A binder for a surface that mixes oily side chains with amides and charges has a chemical problem: it must cover the oily ones without stranding the polar ones away from water. Here that surface belongs to a GIY-YIG domain-containing protein from Paenibacillus, and the binder is a 64-residue miniprotein with two helices and an acidic tail. The structures are all computed models, so every effect on binding is a prediction.

The target sequence: MKNTEQRKALVEQYQDRKREMGVYRIVHVTTNRSFIGSSINLDAAWNLQRFGLNMGNHPCVRLQAAWKLDGEAAFRYETVELLKTGDDVKYDYKDHQLLPEHERRSITKQYKKDLAKLEETCIELERQAGAELFND

The starting binder: MSRSERLARLRMFRRMYQRLKRRLEKSDNPEEAAKQLSWISDAIDVFLFQVDGDDDDDDDDDDD

Predicted starting complex, target first:
Amino acid sequence: MKNTEQRKALVEQYQDRKREMGVYRIVHVTTNRSFIGSSINLDAAWNLQRFGLNMGNHPCVRLQAAWKLDGEAAFRYETVELLKTGDDVKYDYKDHQLLPEHERRSITKQYKKDLAKLEETCIELERQAGAELFND
Amino acid sequence: MSRSERLARLRMFRRMYQRLKRRLEKSDNPEEAAKQLSWISDAIDVFLFQVDGDDDDDDDDDDD
């Protein structure tokens, strides 16, 4: 009915969309306790987090325990802060995938550093506001 | 996450990708199938990004 080249083009068109990097929170809705994390792809991060929590192997033991007890429906996902990128970044982390490996890896490490710093800042602001975090 | 757990998670994502790819060829809704394939591809990217530094840990400081 539909050819393979047309279907491949649909996948490529979808993948040309911008992906936002930044800090997110997973909020336990009844207690307002939050888990703060970061990702190079905030939409995919929620799916990956849910996948790990449903498998029972999330690295945050306290979040995993609450998830196992109350289930996915007791949580919501929110963006906390977007990572600002330089003017030379048109879309997202994939802009650099064609660079030589050592340059790409250097850029990846810089994104990791920037996200880790933004995450720490967001966690500290939440603590200063009196929030109860699964991260603690 | 251990290297064994990371490999198991990656193999699972690859299997999901292959199943969706086969269903895309037969699907009456190719836009939805393309979104799901893109989602799996993005999940793999995010997972590899998160573990990439860990794989280059102390064991790979001077692996040769």
């Amino acid at each position: 009915m539909k050819n393979t080249e047309q279907r491949k083009a649909l996948v490529e068109q979808y993948q040309d969309r911008k992906r936002e990097m930044g800090v997110y929170r997973i909020v336990h809705v009844t207690t307002n306790r939050s888990f703060i994390g970061s990702s190079i792809n905030l939409d995919a991060a929620w799916n990956l987090q849910r996948f790990g929590l449903n498998m029972g192997n999330h690295p945050c033991v306290r979040l995993q325990a609450a998830w196992k007890l109350d289930g996915e429906a007791a949580f919501r996902y929110e963006t906390v802060e977007l990572l600002k990128t330089g003017d030379d970044v048109k879309y997202d982390y994939k802009d650099h995938q064609l660079l030589p490996e050592h340059e790409r890896r250097s850029i990846t490490k810089q994104y990791k550093k920037d996200l880790a710093k933004l995450e720490e800042t967001c966690i500290e602001l939440e603590r200063q506001a009196g929030a109860e975090l699964f991260n603690d | 996450m251990s290297r064994s757990e990371r490999l198991a998670r990656l193999r699972m994502f690859r299997r999901m990708y292959q199943r969706l790819k086969r269903r895309l060829e037969k699907s009456d809704n190719p836009e939805e199938a393309a979104k799901q394939l893109s989602w799996i591809s993005d999940a793999i990217d995010v997972f590899l990004f998160q573990v990439d530094g860990d794989d280059d840990d102390d064991d790979d400081d001077d692996d040769d």

What does Q36E, an added negative charge on the binder's second helix, do? The starting design has no reliable placement on the target, so Q36 has no known partner. Predicted binding is about the same, and the start remains the running best. The variant cannot be placed reliably either.

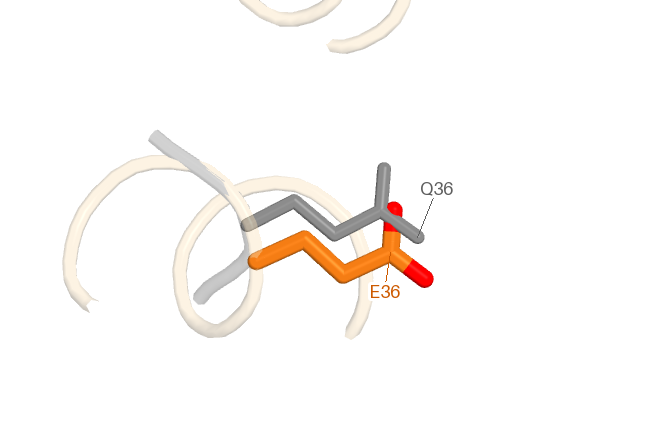
Q36E, with no target residue near enough to draw; close-ups show old side chains in gray, new ones in orange and target residues in blue. Only one of the repeated predictions is pictured each time, with dashes for its possible hydrogen bonds; the description keeps to bonds found in a majority of the models.

What about removing a charge from that helix with D42S? D42 likewise has no assignable contacts. The variant underperforms in silico and is dropped. With its position still uncertain, no contact explains why.

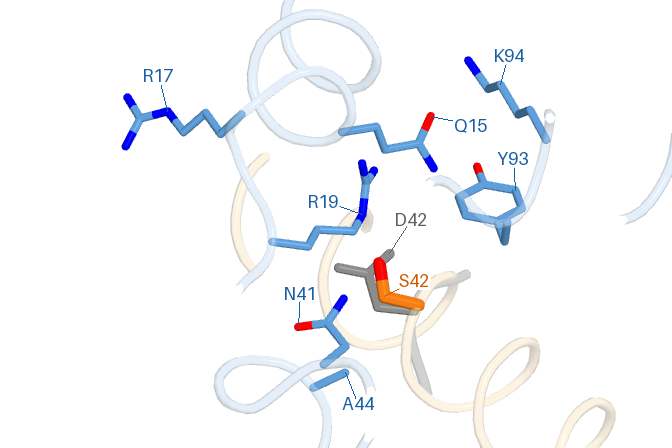
D42S, with target residues including Q15, R19 and K94.

How does D42S fare alongside E25L and E31G, one on each helix? None of these acidic residues has a defined partner. The trio is inferior to the start by the score and is set aside. The binder still does not settle, and the individual effects cannot be separated.

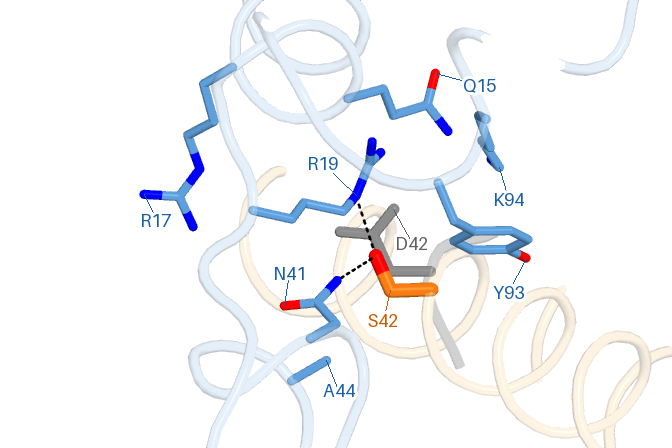
D42S in this combination, with target residues including Q15, R19 and K94.

What if E25L comes with its neighbor K26T and with W39E on the second helix? Again, the old residues have no dependable contacts. Predicted binding is stronger, and this becomes the running best. The binder now has a defined position: L25 rests against target T4 while its backbone hydrogen-bonds to target R7, T26 grazes R7, and E39 grazes target N47. Leucine may suit this spot, though E25L was also in the previous trial, so it cannot take the credit alone.

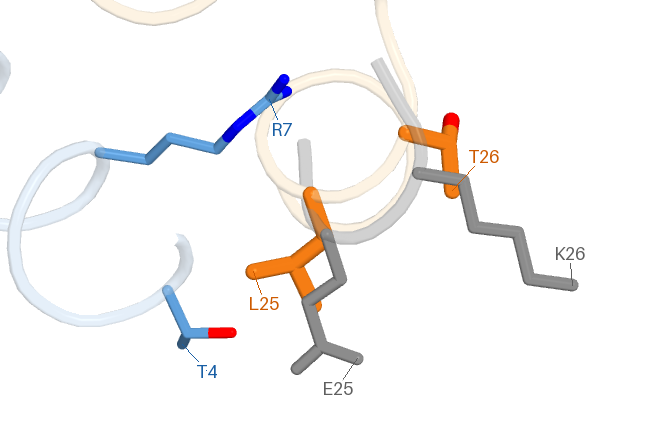
E25L and K26T, with target T4 and R7.

Next, what do E31P and S41K do on the second helix? E31 lies against target L10, and S41 only brushes target Q15 and K94. The pair outperforms the running best in silico and is kept. P31 still meets L10, and K41 packs against Q15. Binder S38 and D42 gain hydrogen bonds to Q15 and binder F49 reaches target Y93, while D42 loses a salt bridge to K94. Proline is comfortable in a helix's first turn and is a less polar neighbor for leucine, which may contribute.

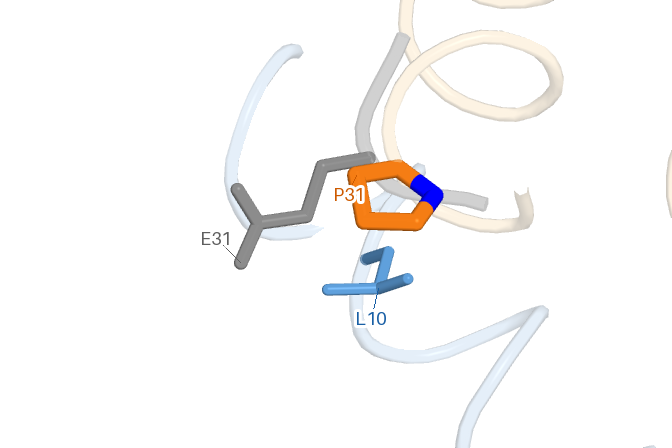
E31P, with target L10.

How does the design respond to R9S, S27D and Q50W? R9 hydrogen-bonds to target N57, the backbone of loop residue S27 bonds to target R7, and Q50 lightly touches target L48 and K112. Predicted binding is much weaker, and the changes are discarded. The model no longer places the binder reliably. Serine may be too short to reach N57, or tryptophan too bulky for its spot.

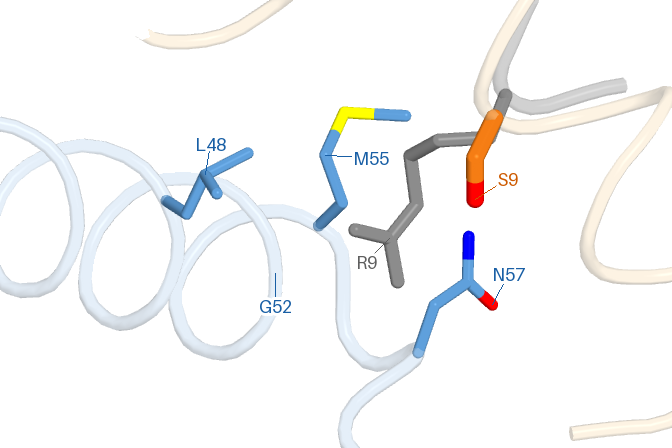
R9S, with target L48, G52, M55 and N57.

What happens with L25Y, A34G and K41A? L25 contacts target T4 and R7, A34 nestles among target L10, V11 and Y14, and K41 leans on target Q15. This variant underperforms by a wide margin in silico and is rejected. Its placement becomes uncertain. Glycine is one suspect, since it removes a well-surrounded methyl group and tends to loosen helices.

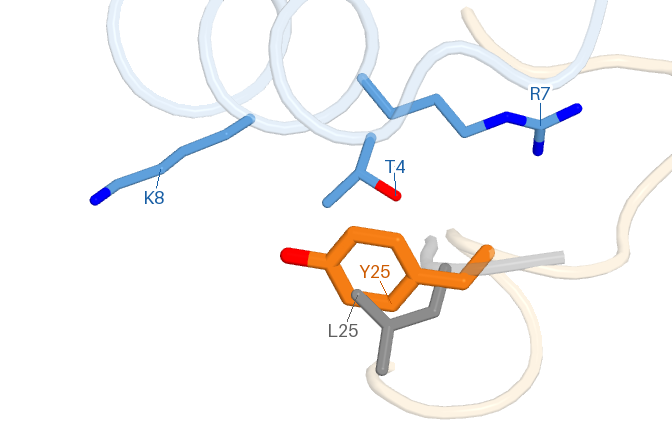
L25Y, with target T4, R7 and K8.

Does it matter if the leucines ending the first helix change shape, through L24I and L25F? L24 packs against target R7 and V11, L25 against target T4, and both bond to R7 through their backbones. The result is inferior by the score, so the leucines stay. I24 keeps R7 but loses V11, and F25 keeps T4 but loses its hydrogen bond. Shape seems to count here, since both replacements are still hydrophobic.

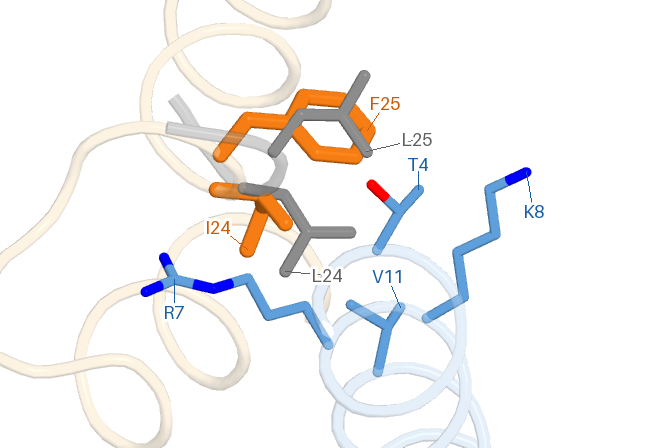
L24I and L25F, with target T4, R7, K8 and V11.

What comes of L25I, A34G and F49K? L25 and A34 face the target's first helix, while F49 sits among target I40, Y93, T108 and K112, its backbone bonded to K112. Predicted binding is far weaker, and nothing is kept. The binder loses its defined position. Putting a charge in place of the ring, beside a target lysine, is plausibly costly, but A34G is also present again.

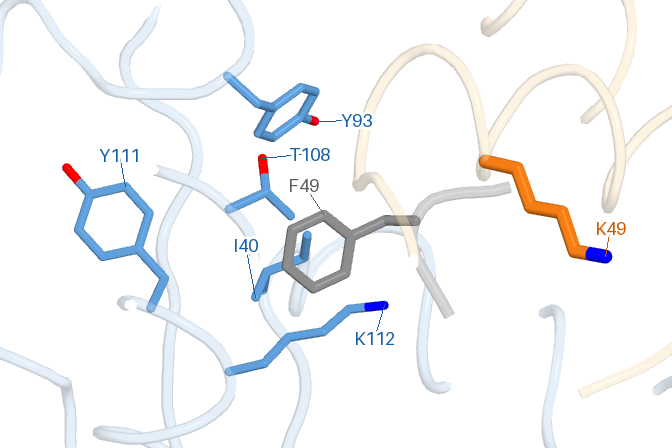
F49K, with target I40, Y93, T108, Y111 and K112.

Where do E39P, K41R and D63E lead? E39 skims target N47, K41 rests on target Q15, and tail residue D63 has no lasting partner. The variant is far inferior by the score and is dropped. No trustworthy arrangement emerges. Unlike position 31, position 39 lies mid-helix, where proline breaks backbone hydrogen bonding, making it a likelier cause than the conservative swaps.

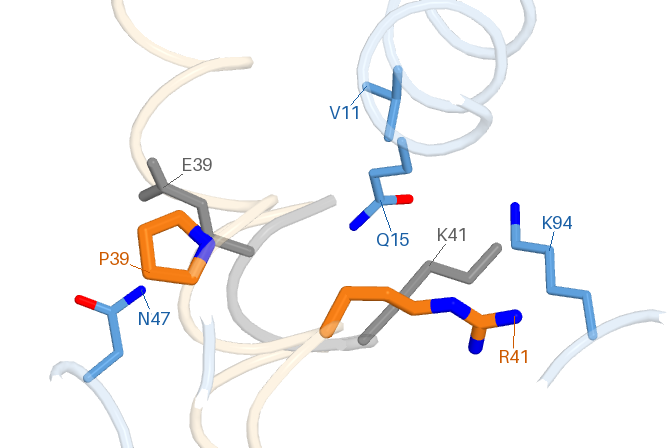
K41R and E39P, with target V11, Q15, N47 and K94.

What is the effect of L25Y, S27R and F49L? L25 touches target T4, its backbone and that of S27 bond to target R7, and F49 occupies the pocket by target I40 and Y93. The set underperforms badly in silico, leaving the running best unchanged. The binder's position is again unresolved. Leucine may underfill the pocket, and the new arginine may be repelled by R7.

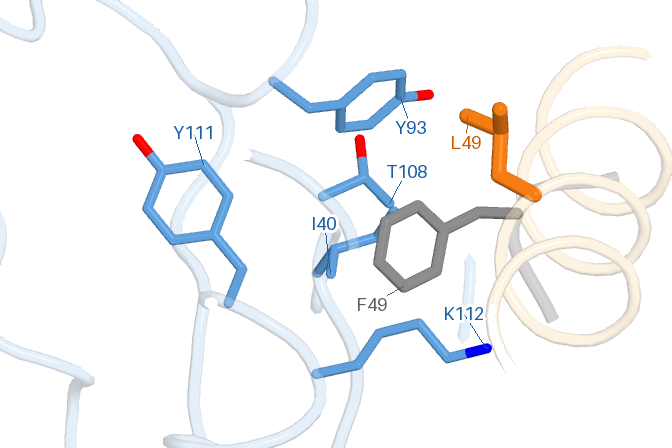
F49L, with target I40, Y93, T108, Y111 and K112.

And F47L on its own? F47, on the second helix, packs against target L48. Predicted binding is stronger, and the change joins the running best. L47 keeps that contact and binder A43 now reaches it too, although binder V46 loses target N41 and binder D45 nears the like-charged target D92. This gain belongs to a single change, perhaps because the smaller side chain lets the helix sit more snugly.

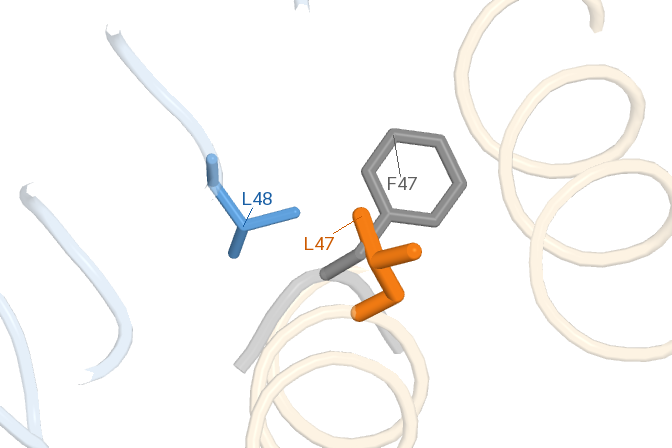
F47L, with target L48.

What do M12E, D42S and D64Q do together? M12 covers target F51 and M55, D42 hydrogen-bonds to target Q15 and forms a salt bridge with target R19, and D64 makes no steady contact. The combination is superior by the score and is carried forward. E12 hydrogen-bonds to target N57, while S42 packs against target A44 and bonds to target N47. Binder R9 adds contacts with N57 and binder F13 reaches target G52, though P31 and V46 slip off target L10 and I40. Pairing with the target's amides may outweigh the losses. D42S lowered the score in the starting design, so either its effect depends on context or its companions compensate.

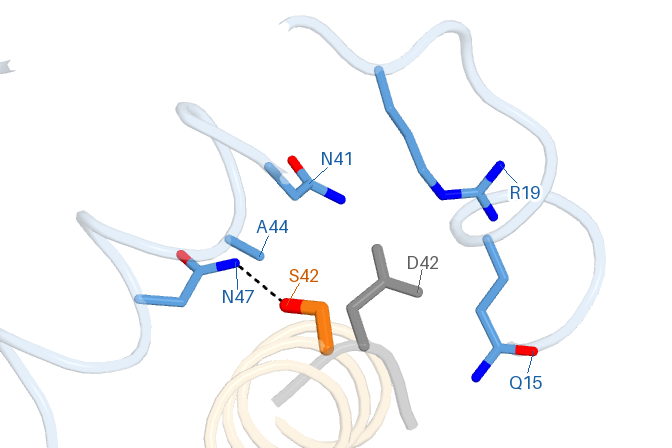
D42S, with target Q15, R19, N41, A44 and N47.

How do the slightly larger side chains of F49W and D52E fare? F49 contacts target I40, Y93, T108, Y111 and K112, and D52, just past the second helix, forms a salt bridge with target R104. Predicted binding is essentially unchanged, so the running best stands. W49 packs against the same residues but loses the backbone bond to K112, and E52 keeps the bridge. Preserving a ring and an acid appears to be enough.

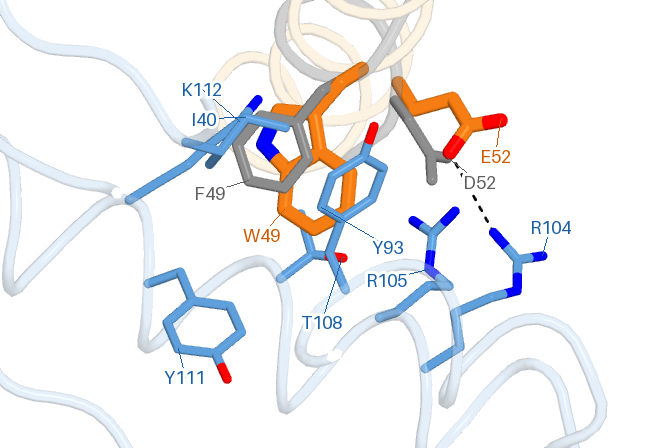
F49W and D52E, with target residues including I40, Y93, R104 and K112.

What follows from L37Y, K41R and D56I? L37 packs against target V11, K41 against target Q15, and tail residue D56 just brushes target K109. The variant outperforms the running best in silico and replaces it. Y37 stays on V11, R41 only grazes V11, and I56 has no steady partner. Elsewhere, binder M16, L24 and P31 pick up packing with target F51, V11 and L10, respectively. The changed residues' own contacts do not explain the gain, which may reflect better overall seating.

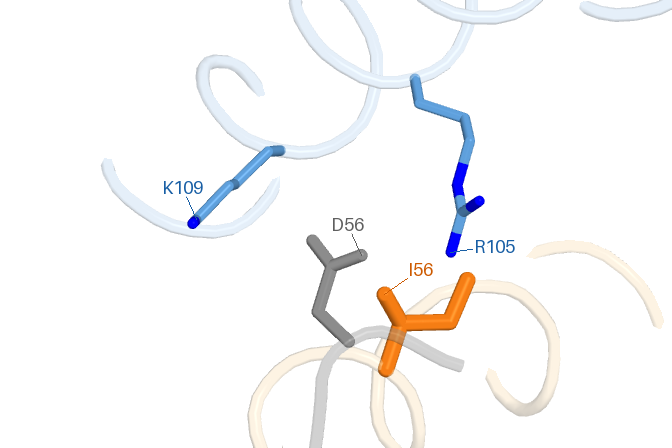
D56I, with target R105 and K109.

What about M16E, K35R and Q36E? M16 lies across target F51 and M55, K35 rests on target Y14, and Q36 skims F51. The variant is about level by the score and is not adopted. E16 keeps only M55, R35 and E36 keep their predecessors' contacts, and binder A34 loses target V11 and Y14. The contacts do not explain why these losses cost so little.

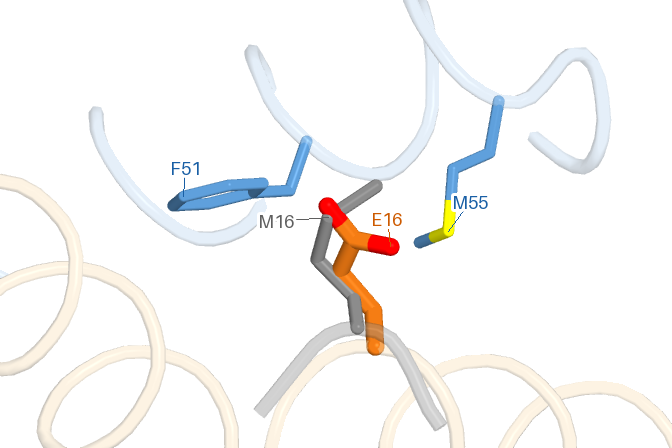
M16E, with target F51 and M55.

How does the binder take L25V, Y37R and F49I? L25 now only grazes target R7, Y37 sits on target V11, and F49 fills its pocket. Predicted binding is much weaker, and the changes are rejected. The binder shifts: V25 and R37 have no steady partners, and I49 keeps target I40, Y93 and the backbone bond to K112 but no longer packs against T108 or K112. Binder L20 loses target F51, and L24 loses R7. Every non-aromatic replacement at 49 has accompanied a large drop, suggesting that a ring matters, although none was tested alone.

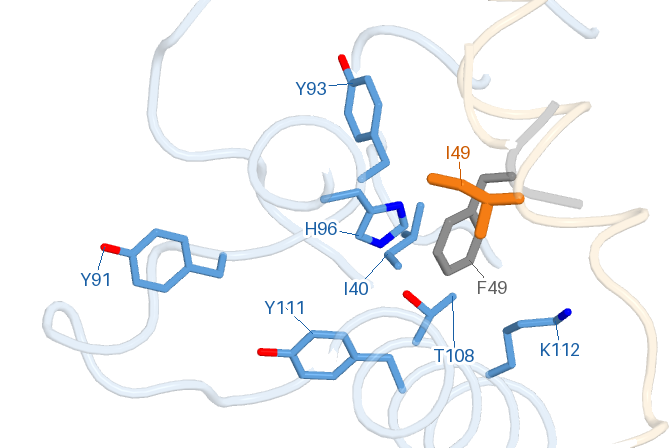
F49I, with target residues including I40, Y93, T108 and K112.

What happens when L47F and I56D restore original residues, together with L48Y? L47 packs against target L48, while the binder's own L48 and I56 have no lasting target contacts. The result is far inferior by the score and is discarded. F47 still meets target L48, Y48 finds no partner, and D56 gains a salt bridge with target R105. Binder R41 also pairs with target E12, and binder S38 with target Q15. Binder E12 trades packing on target N57 for M55, and L20 leaves target F51. The drop fits the earlier preference for leucine at 47, though Y48 might also disturb the binder's fold.

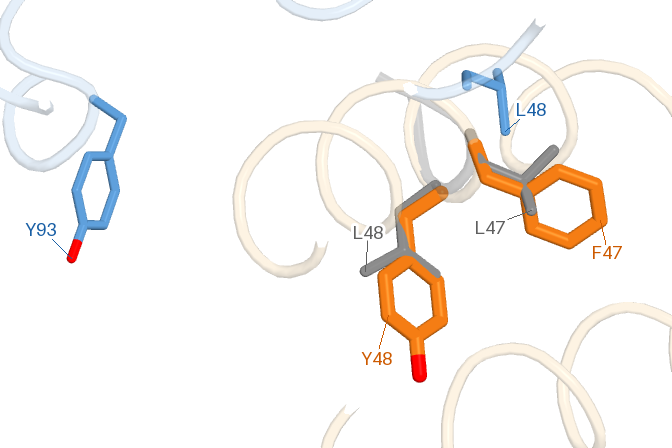
L47F and L48Y, with target L48 and Y93.

The overall best is the design that gained L37Y, K41R and D56I. It far outperforms the start in silico and has a confidently modeled interface. Its sequence: MSRSERLARLREFRRMYQRLKRRLLTSDNPPEAAKQYSEIRSAIDVLLFQVDGDDIDDDDDDDQ

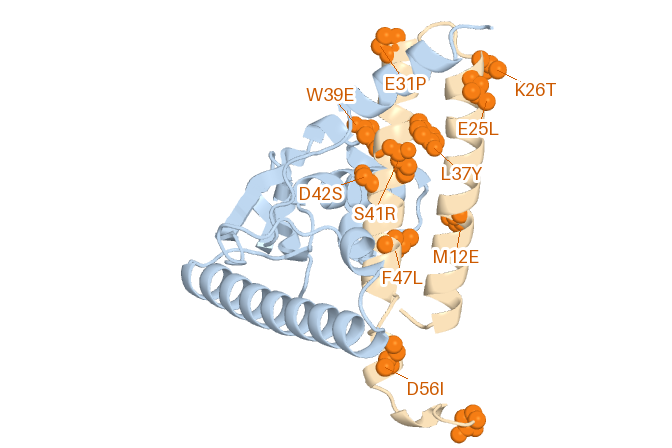
The final complex, with the target in pale blue, the binder in pale orange and side chains that differ from the start as orange spheres.

The predictions favor hydrophobic cover across this site. Binder F13, M16, L20 and I40 gather around target F51, while A43, V46 and L47 meet target L48, with leucine preferred over phenylalanine at 47. Position 49 seems to want an aromatic ring among target I40, Y93, T108 and K112. Along the target's first helix, binder L24, P31, A34 and Y37 cover the stretch from R7 to Y14, and the backbones of L24 and S27 bond to R7.

Around those patches, the favored design supplies polar partners: binder R9 and E12 for target N57, S42 for target N47, and the acids E39, D45 and D52 for target R50, K94 and R104. The predictions argue against mid-helix proline, glycine at 34, non-aromatic residues at 49 and replacing the leucines at 24 and 25, though each of these warnings comes from changes made in groups.